The target is a putative pre-16S rRNA nuclease from a Candidatus Saccharibacteria bacterium.

Target sequence: MLTTKTNLLAFDYGERRIGVAYAHASSRLAGPLTVLINNENIWNEILKLIETEEVGTIVVGLPRSLSGHDTDQTRSVRSFAATLKAKTKLTVVLQDEALTSRQAEAELRAKGKKFAQGDIDALAATYILEDYLKTLGNIHSMEKKA

Starting binder sequence: MTLTIEELRALFMELRDIALEIISKPNPGPDDRARFKKYRVKRMQAKVAEEIARREEEERRRQ

Predicted structure:
């Protein structure tokens, strides 16, 4: 019964904006939290979110190139994750996000809504976190219910 | 008022859409109502997700 549960935060990193999603430790459901402007105050904003939301695990989306080569974006994301680990000392996981931005755009277009780019970023971060939560099922515990 | 797990999941998705609408708005400025609403929506999402998890745990133990 020792369940010191910690919450999760996921980032969809970009040079101009960072999409943020959140999940409660006891849940497999993620939701969009906010979008941060990637400026000189970004680290203060991130550390504040981590403290406020009692975060113990951070998930960062890692974009893949079509051929598996690192792009400038891939390098930026790895640097962002390394800095997160150094500043927070928390578990930082890189999660493949090749499909999440596509899924986010498709969902918003299906709704026929006039959403800003920030909406796409926050929803993409949500998908990144949901995908990570599903991979926790590599621990043999199956989704047995309908 | 006894929502099913499926109804709770639908409610969670509705709350997610509301959160996206709040995020999409231009900087709310000094309007504390927008910040307060965002906090309330997040709290509601957490409560719904927690209840779903609780019911799934109970169902597993009964089986």
């Amino acid at each position: 019964m020792l369940t010191t549960k910690t919450n999760l935060l996921a980032f969809d990193y970009g040079e101009r904006r960072i999409g943020v999603a959140y999940a409660h430790a006891s849940s497999r459901l993620a939701g969009p939290l906010t979008v941060l402007i990637n400026n000189e105050n970004i680290w203060n904003e991130i550390l504040k979110l981590i403290e406020t939301e009692e975060v113990g695990t951070i998930v960062v989306g890692l974009p893949r190139s079509l051929s598996g080569h690192d792009t400038d974006q891939t390098r930026s994301v790895r640097s962002f994750a390394a800095t997160l680990k150094a500043k927070t000392k928390l578990t930082v996981v890189l999660q493949d996000e090749a499909l999440t931005s596509r899924q986010a755009e498709a969902e918003l277009r299906a709704k026929g809504k006039k959403f800003a780019q920030g909406d796409i970023d926050a929803l993409a971060a949500t998908y990144i976190l949901e995908d990570y939560l599903k991979t926790l099922g590599n621990i043999h515990s199956m989704e047995k219910k309908a | 008022m006894t929502l099913t797990i499926e109804e709770l999941r639908a409610l969670f998705m509705e709350l997610r859409d509301i959160a996206l609408e709040i995020i999409s708005k231009p900087n709310p400025g000094p309007d504390d109502r927008a910040r307060f609403k965002k906090y309330r929506v997040k709290r509601m999402q957490a409560k719904v997700a927690e209840e779903i998890a609780r019911r799934e745990e109970e169902e597993r133990r009964r089986q």

Every structure described here is computed, and every judgement about binding is drawn from those structures rather than from measurement.

The mutant p.Ser24Lys/p.Ala49Leu is a poorer predicted binder than the starting design. Originally, the backbone of binder Ser24, in the first helix, hydrogen-bonds to target Asp119, while binder Ala49, in the second, rests against target Leu29. The mutant cannot be placed reliably on the target. Either larger side chain might crowd its site, and the starting design is kept.

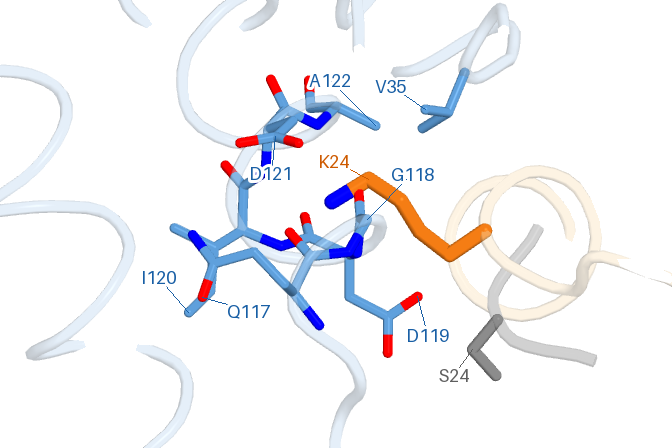
The p.Ser24Lys mutation overlaid on the earlier pose near target Val35 and Asp119, with the old side chain gray, the new one orange and target residues blue. These views use one predicted model apiece and draw its polar contacts as dashes; only those that persist from model to model count as bonds in the text.

Predicted affinity falls with p.Ile23Val/p.Ala53Ile. Binder Ile23 lies against target Pro32, Leu33, Thr34, Val35 and Ala122, whereas binder Ala53 only grazes target Ser26. No dependable binding mode emerges. Shortening Ile23 could loosen this largely nonpolar packing, although added bulk at position 53 may also be responsible.

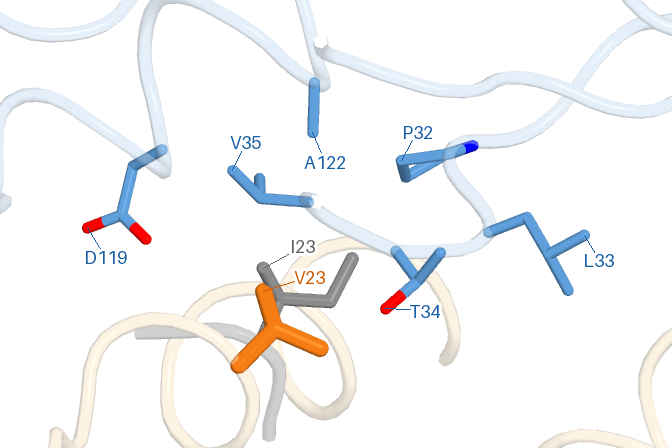
The p.Ile23Val mutation overlaid on the earlier pose, beside target Pro32 to Val35 and Ala122.

The combination p.Phe12Leu/p.Leu20Ile/p.Ala49Leu is predicted to impair binding. In the starting design, binder Phe12 covers target Leu29 and Ala30, binder Leu20 meets target Pro32 and Leu123, and binder Ala49 adjoins target Leu29. The mutant's position is uncertain. All the replacements are hydrophobic, which suggests that shape matters here as well as nonpolar character.

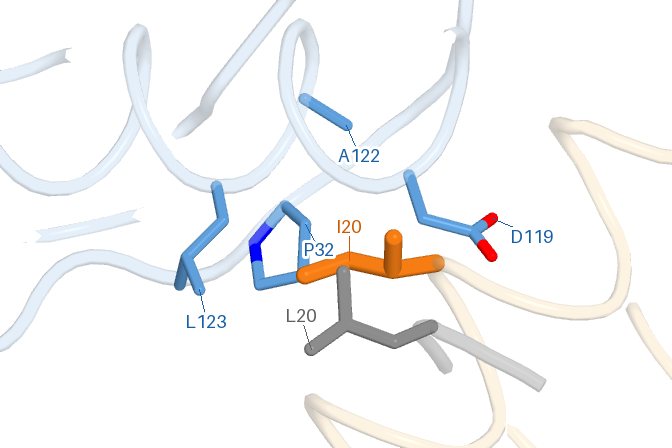
The p.Leu20Ile mutation overlaid on the earlier pose, near target Pro32 and Leu123.

With p.Ala49Gly/p.Ile52Ala/p.Glu59Asp, the complex is predicted to be destabilized. Binder Ala49 and, more faintly, Ile52 contact target Leu29, while binder Glu59 has no lasting partner. The model finds no convincing arrangement for the mutant. Less nonpolar surface around target Leu29 could explain this, as could a weaker second helix, since glycine and aspartate are poor helix formers.

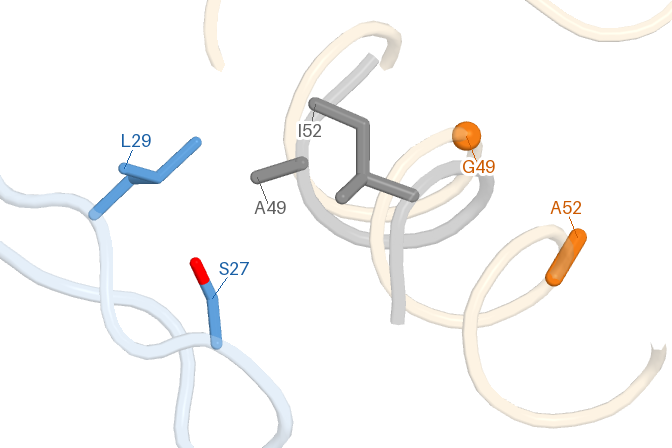
The p.Ile52Ala and p.Ala49Gly mutations overlaid on the earlier pose, near target Ser27 and Leu29.

Predicted affinity is essentially unchanged by p.Ser24Glu. The binder's backbone hydrogen bond to target Asp119 disappears, and the glutamate merely brushes target Val35. Elsewhere, binder Glu50 gains a hydrogen bond to target His24, which may offset the loss. The starting sequence remains the best design so far.

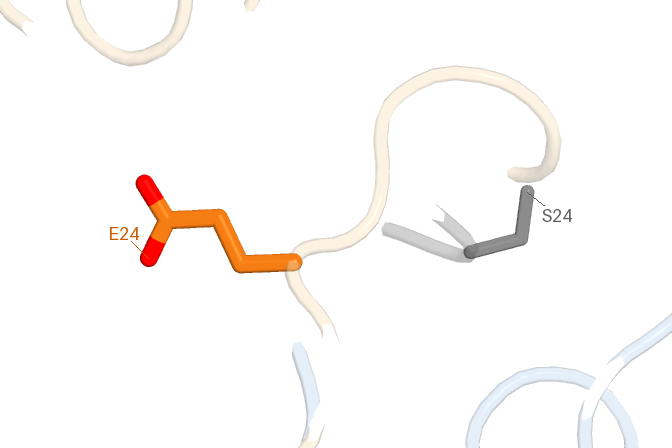
The p.Ser24Glu mutation, with the old binder overlaid on the new pose and no target residue close enough to draw.

The mutant p.Lys42His is a better predicted binder. Lys42, in the binder's second helix, lies against target Leu33 and Glu53 and forms a salt bridge with the latter. Histidine keeps both neighbours, exchanges the salt bridge for a hydrogen bond and also reaches target Tyr22, while binder Glu50 settles against target His24. A polar ring probably suits this mixed aromatic, aliphatic and acidic site better than a flexible chain. This mutant becomes the best design so far.

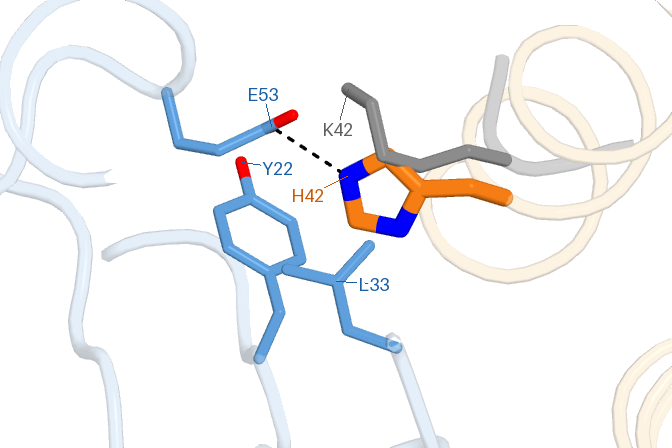
The p.Lys42His mutation with target Tyr22, Leu33 and Glu53.

Adding p.Ser24Ala makes no appreciable difference to predicted binding. Alanine preserves the hydrogen bond to target Asp119, as expected for a bond made by the binder's backbone, and binder Ile23 picks up contact with target Val35. The serine hydroxyl appears dispensable, but the mutation is not adopted.

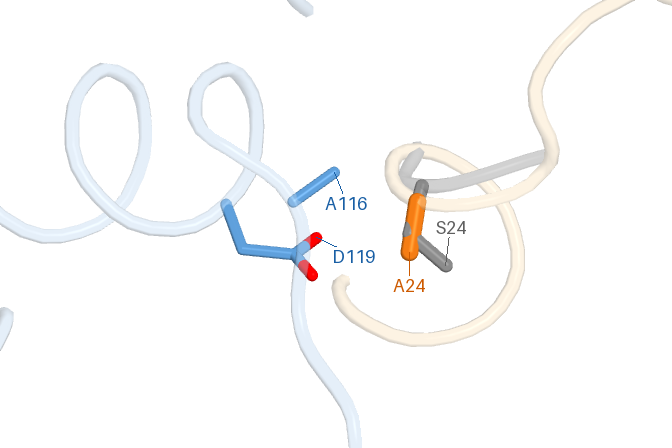
The p.Ser24Ala mutation near target Ala116 and Asp119.

The mutant p.Arg60Tyr is predicted to bind about as well as the best design so far. Arg60, near the binder's C terminus, sits close to the like charge of target Arg28, whereas tyrosine leans on target His140. Relieving repulsion might seem useful, but this end of the helix apparently contributes little, and arginine stays.

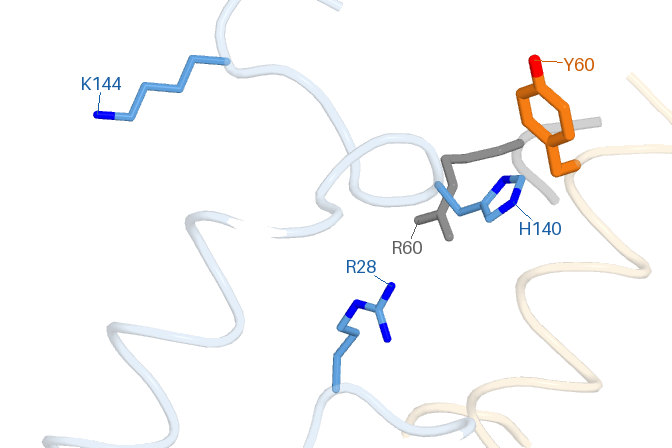
The p.Arg60Tyr mutation with target Arg28, His140 and Lys144.

Predicted affinity also holds steady with p.Ile18Val. Neither side chain at this position in the binder's first helix engages the target consistently. Contacts appear between binder Ile23 and target Val35 and between binder Ala53 and target Ser26, without evident benefit, and the mutation is set aside.

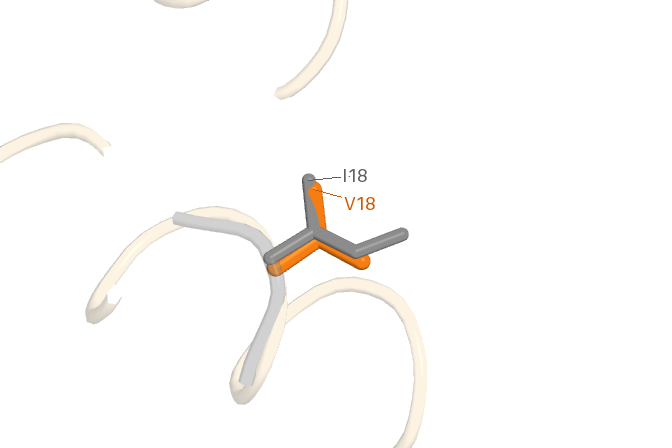
The p.Ile18Val mutation, with no target residue near enough to be shown.

The mutant p.Arg16Glu/p.Asp17Glu/p.Ala46Asp is predicted to impair binding severely. Beforehand, binder Arg16 lies along target Pro32 and forms salt bridges with target Glu107 and Glu130. Binder Asp17 pairs with target Lys111 despite the nearby Glu107, and binder Ala46 skims target Tyr22. No trustworthy complex is obtained. Reversing the charge at position 16 would turn attraction into repulsion, a plausible cause that cannot be separated from the other mutations.

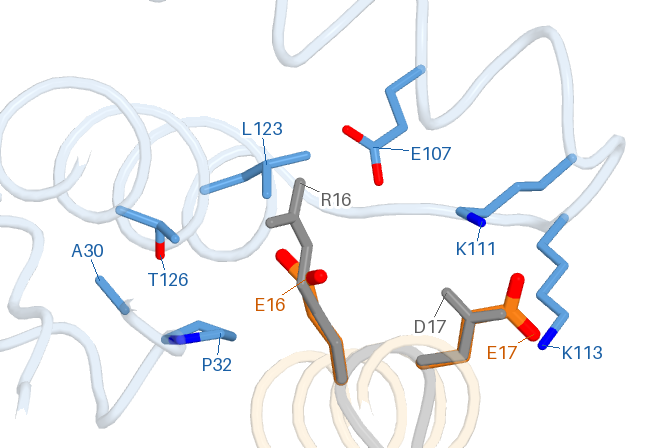
The p.Arg16Glu and p.Asp17Glu mutations overlaid on the earlier pose, near target Pro32, Glu107 and Lys111.

The pair p.Asp17Ser/p.Leu20Tyr gives a poorer predicted binder, whose placement is unresolved. Serine lacks the charge with which binder Asp17 pairs with target Lys111. Tyrosine puts a large ring with a polar tip where binder Leu20 fits against target Pro32 and Leu123. Either a lost salt bridge or disturbed packing could account for the decline.

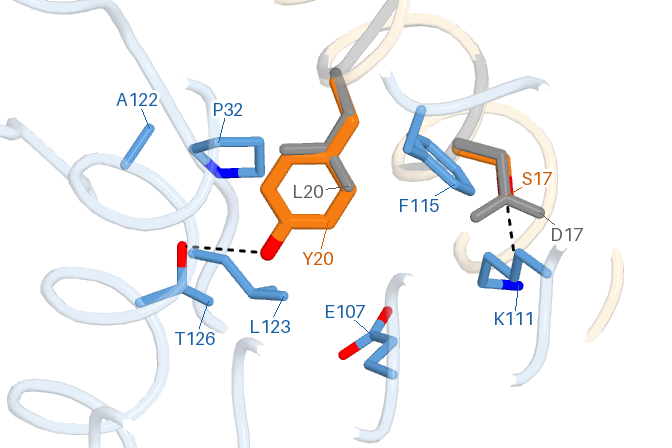
The p.Leu20Tyr and p.Asp17Ser mutations near target Pro32, Glu107, Lys111 and Leu123.

The single mutation p.Ala19Met is predicted to stabilize the complex. Ala19, in the binder's first helix, scarcely reaches target Pro32, whereas methionine makes full contact with it, and binder Ile23 also meets target Val35. The longer, flexible, nonpolar side chain probably fills space that alanine leaves empty beside the proline ring. Met19 joins His42 in the best design so far.

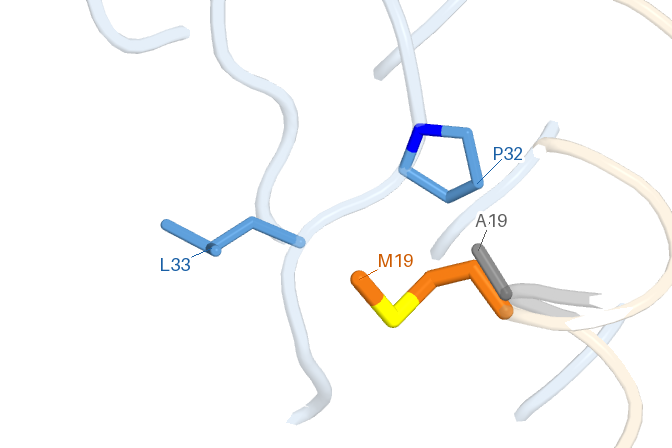
The p.Ala19Met mutation beside target Pro32 and Leu33.

Predicted affinity falls sharply with p.Asp17Leu/p.Gln45Phe/p.Ala49Arg. Before mutation, binder Asp17 both touches and forms a salt bridge with target Lys111, binder Gln45 grazes target Gly31 and Pro32, and binder Ala49 sits against target Leu29. The new contacts cannot be established with confidence. Leucine cannot form the salt bridge, and phenylalanine or arginine may be too large for its site, so the cause remains open.

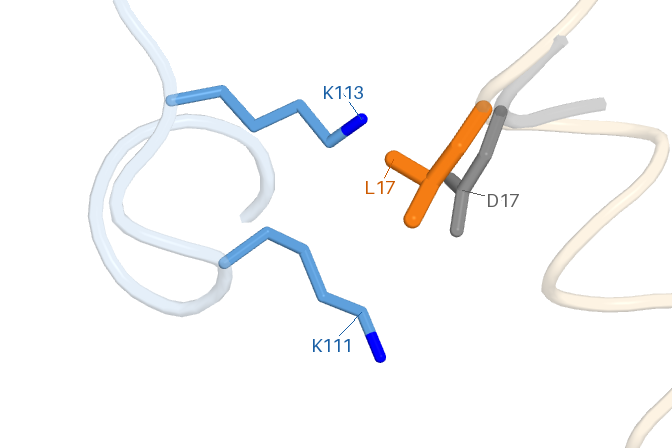
The p.Asp17Leu mutation near target Lys111 and Lys113.

On its own, p.Glu50Tyr is predicted to destabilize the complex greatly. Glu50, in the binder's second helix, lies against target His24, but with tyrosine the binder has no well-defined position on the target. A broad, rigid ring may fit poorly where the slimmer glutamate can bend, though no reliable structure confirms a clash.

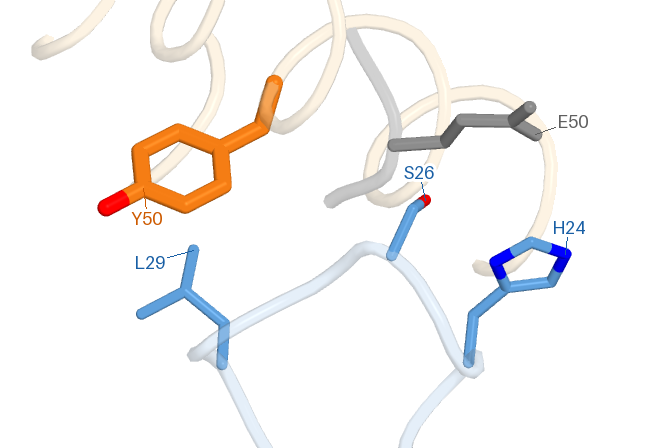
The p.Glu50Tyr mutation overlaid on the earlier pose, near target His24, Ser26 and Leu29.

The mutant p.Ser24Ala/p.Lys38His is predicted to improve binding. Binder Ala24 gives up serine's side-chain hydrogen bond to target Asp119 but keeps the backbone one. In the second helix, binder Lys38 hydrogen-bonds to target Thr34; histidine instead rests on Thr34 and bonds to the backbone of target Leu33, which binder Met19 now also touches. Since p.Ser24Ala was neutral earlier, the histidine's fit against this strand is an attractive explanation, but it is not tested alone. Both mutations are carried forward.

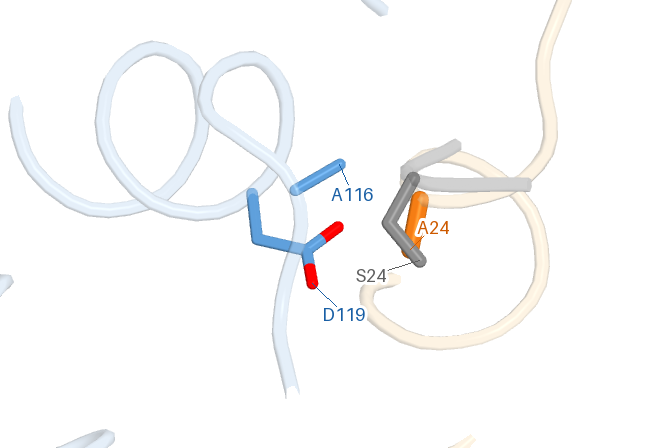
The p.Ser24Ala mutation alongside target Ala116 and Asp119.

The charge reversal p.Glu50Lys leaves predicted affinity much as it was. Like glutamate, the binder's lysine lies against target His24, suggesting that a flexible chain with a polar end matters more here than the sign of its charge. The best design so far keeps Glu50.

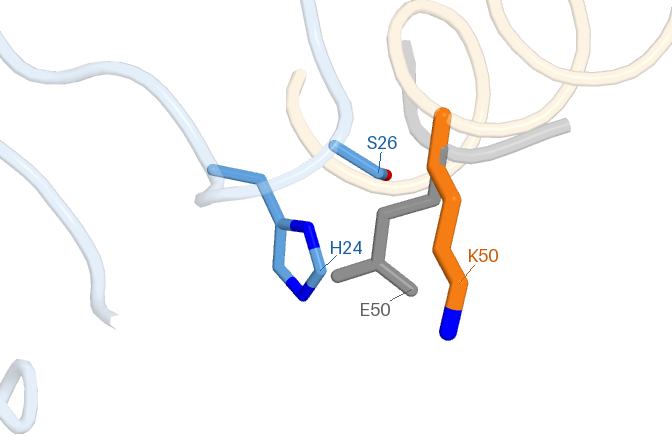
The p.Glu50Lys mutation near target His24 and Ser26.

Predicted affinity rises with p.Arg9Tyr/p.Pro30Asn/p.Ala46Val. Binder Arg9 makes only glancing contact with target Leu29, whereas tyrosine lies firmly against it. Likewise, binder Ala46 hardly meets target Tyr22, while valine fits against both Tyr22 and target His24. Position 30, in the binder's loop, has no stable target contact with either residue. Fuller packing at positions 9 and 46 is a reasonable explanation, although no mutation is isolated, and all three are retained.

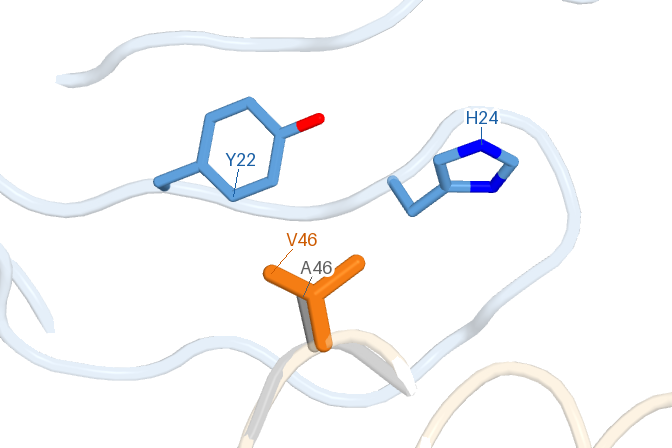
The p.Ala46Val mutation with target Tyr22 and His24.

The mutant p.Gly29Ser/p.Phe36Ile/p.Glu50Met is a much poorer predicted binder and cannot be positioned with any assurance. Binder Gly29, in the loop, and Phe36, in the second helix, have no persistent target contacts, so replacing them might disturb the binder's own fold. Binder Glu50 by now both touches and hydrogen-bonds to target His24, and methionine is ill suited to that bond. Which change matters is unknown.

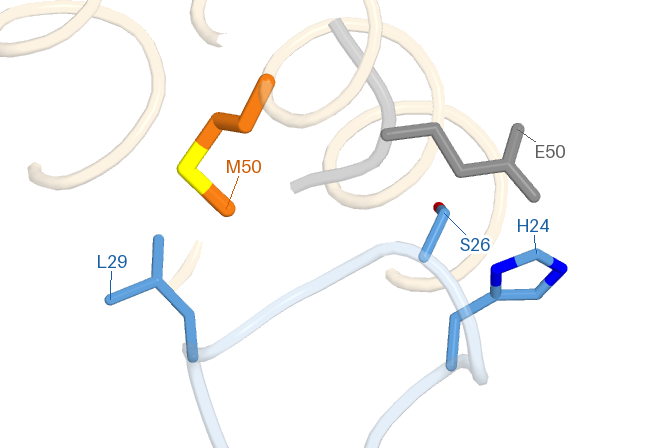
The p.Glu50Met mutation overlaid on the earlier pose, beside target His24, Ser26 and Leu29.

The combination p.Ile18Glu/p.Glu50Lys is predicted to stabilize the complex. Binder position 18 has no consistent target contact before or after, and binder Lys50 stays against target His24 while losing glutamate's hydrogen bond. These contacts do not explain the gain. Although p.Glu50Lys was neutral in an earlier background, neither mutation is tested alone in this one. Both are kept.

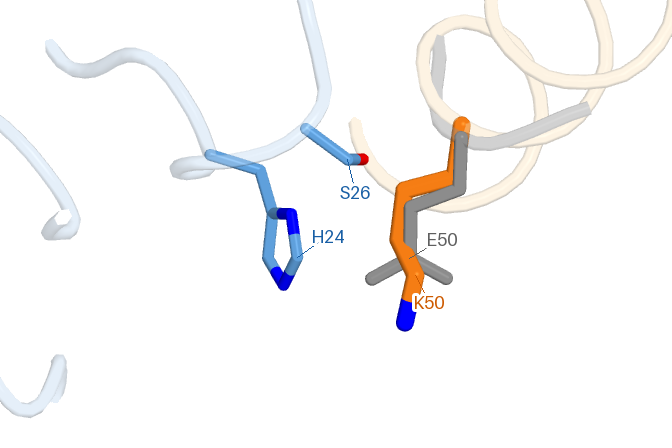
The p.Glu50Lys mutation beside target His24 and Ser26.

This last mutant is the best design overall, a far better predicted binder than the starting design, with a confidently modelled interface. It carries p.Arg9Tyr/p.Ile18Glu/p.Ala19Met/p.Ser24Ala/p.Pro30Asn/p.Lys38His/p.Lys42His/p.Ala46Val/p.Glu50Lys.

Final binder sequence: MTLTIEELYALFMELRDEMLEIIAKPNPGNDDRARFKHYRVHRMQVKVAKEIARREEEERRRQ

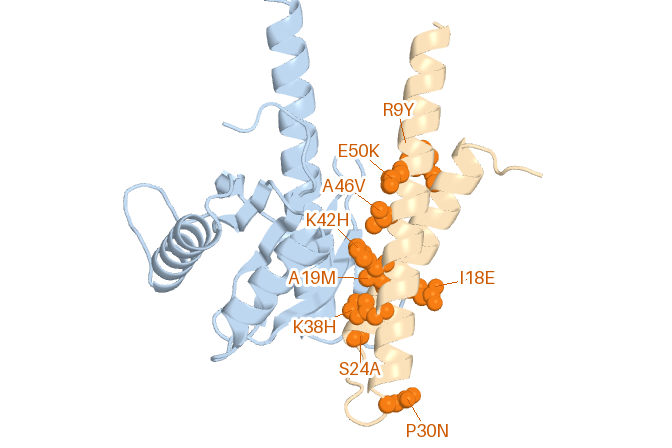
The whole final complex, with the target pale blue, the binder pale orange and the side chains that differ from the start as orange spheres.

For this target, the predictions favor close nonpolar packing along its strand from Pro32 to Val35 and neighbouring Ala122 and Leu123, supplied by binder Met19, Leu20 and Ile23. Target Leu29 is covered by the binder's aromatic Tyr9 and Phe12 and by Ile52. In the binder's second helix, polar rings that both pack and hydrogen-bond are favored: His38 at target Leu33 and Thr34, and His42 at target Tyr22, Leu33 and Glu53. Compact binder Val46 meets target Tyr22 and His24, and position 50 accepts a flexible charged residue beside that histidine. The individual evidence is clearest for His42 and Met19.

Around this core, the modelled interface pairs opposite charges: binder Arg16 with target Glu107, binder Asp17 with target Lys111, binder Glu21 with target Lys113, and binder Glu56 with target Arg28. Alanine suffices at binder position 24, whose backbone bonds to target Asp119.

The predictions argue most directly against tyrosine at binder position 50. With less certainty, because these mutations occur only in combinations, they also discourage reversing the charge of binder Arg16, removing that of Asp17, reshaping Phe12, Leu20 or Ile23, and replacing the small Ala49.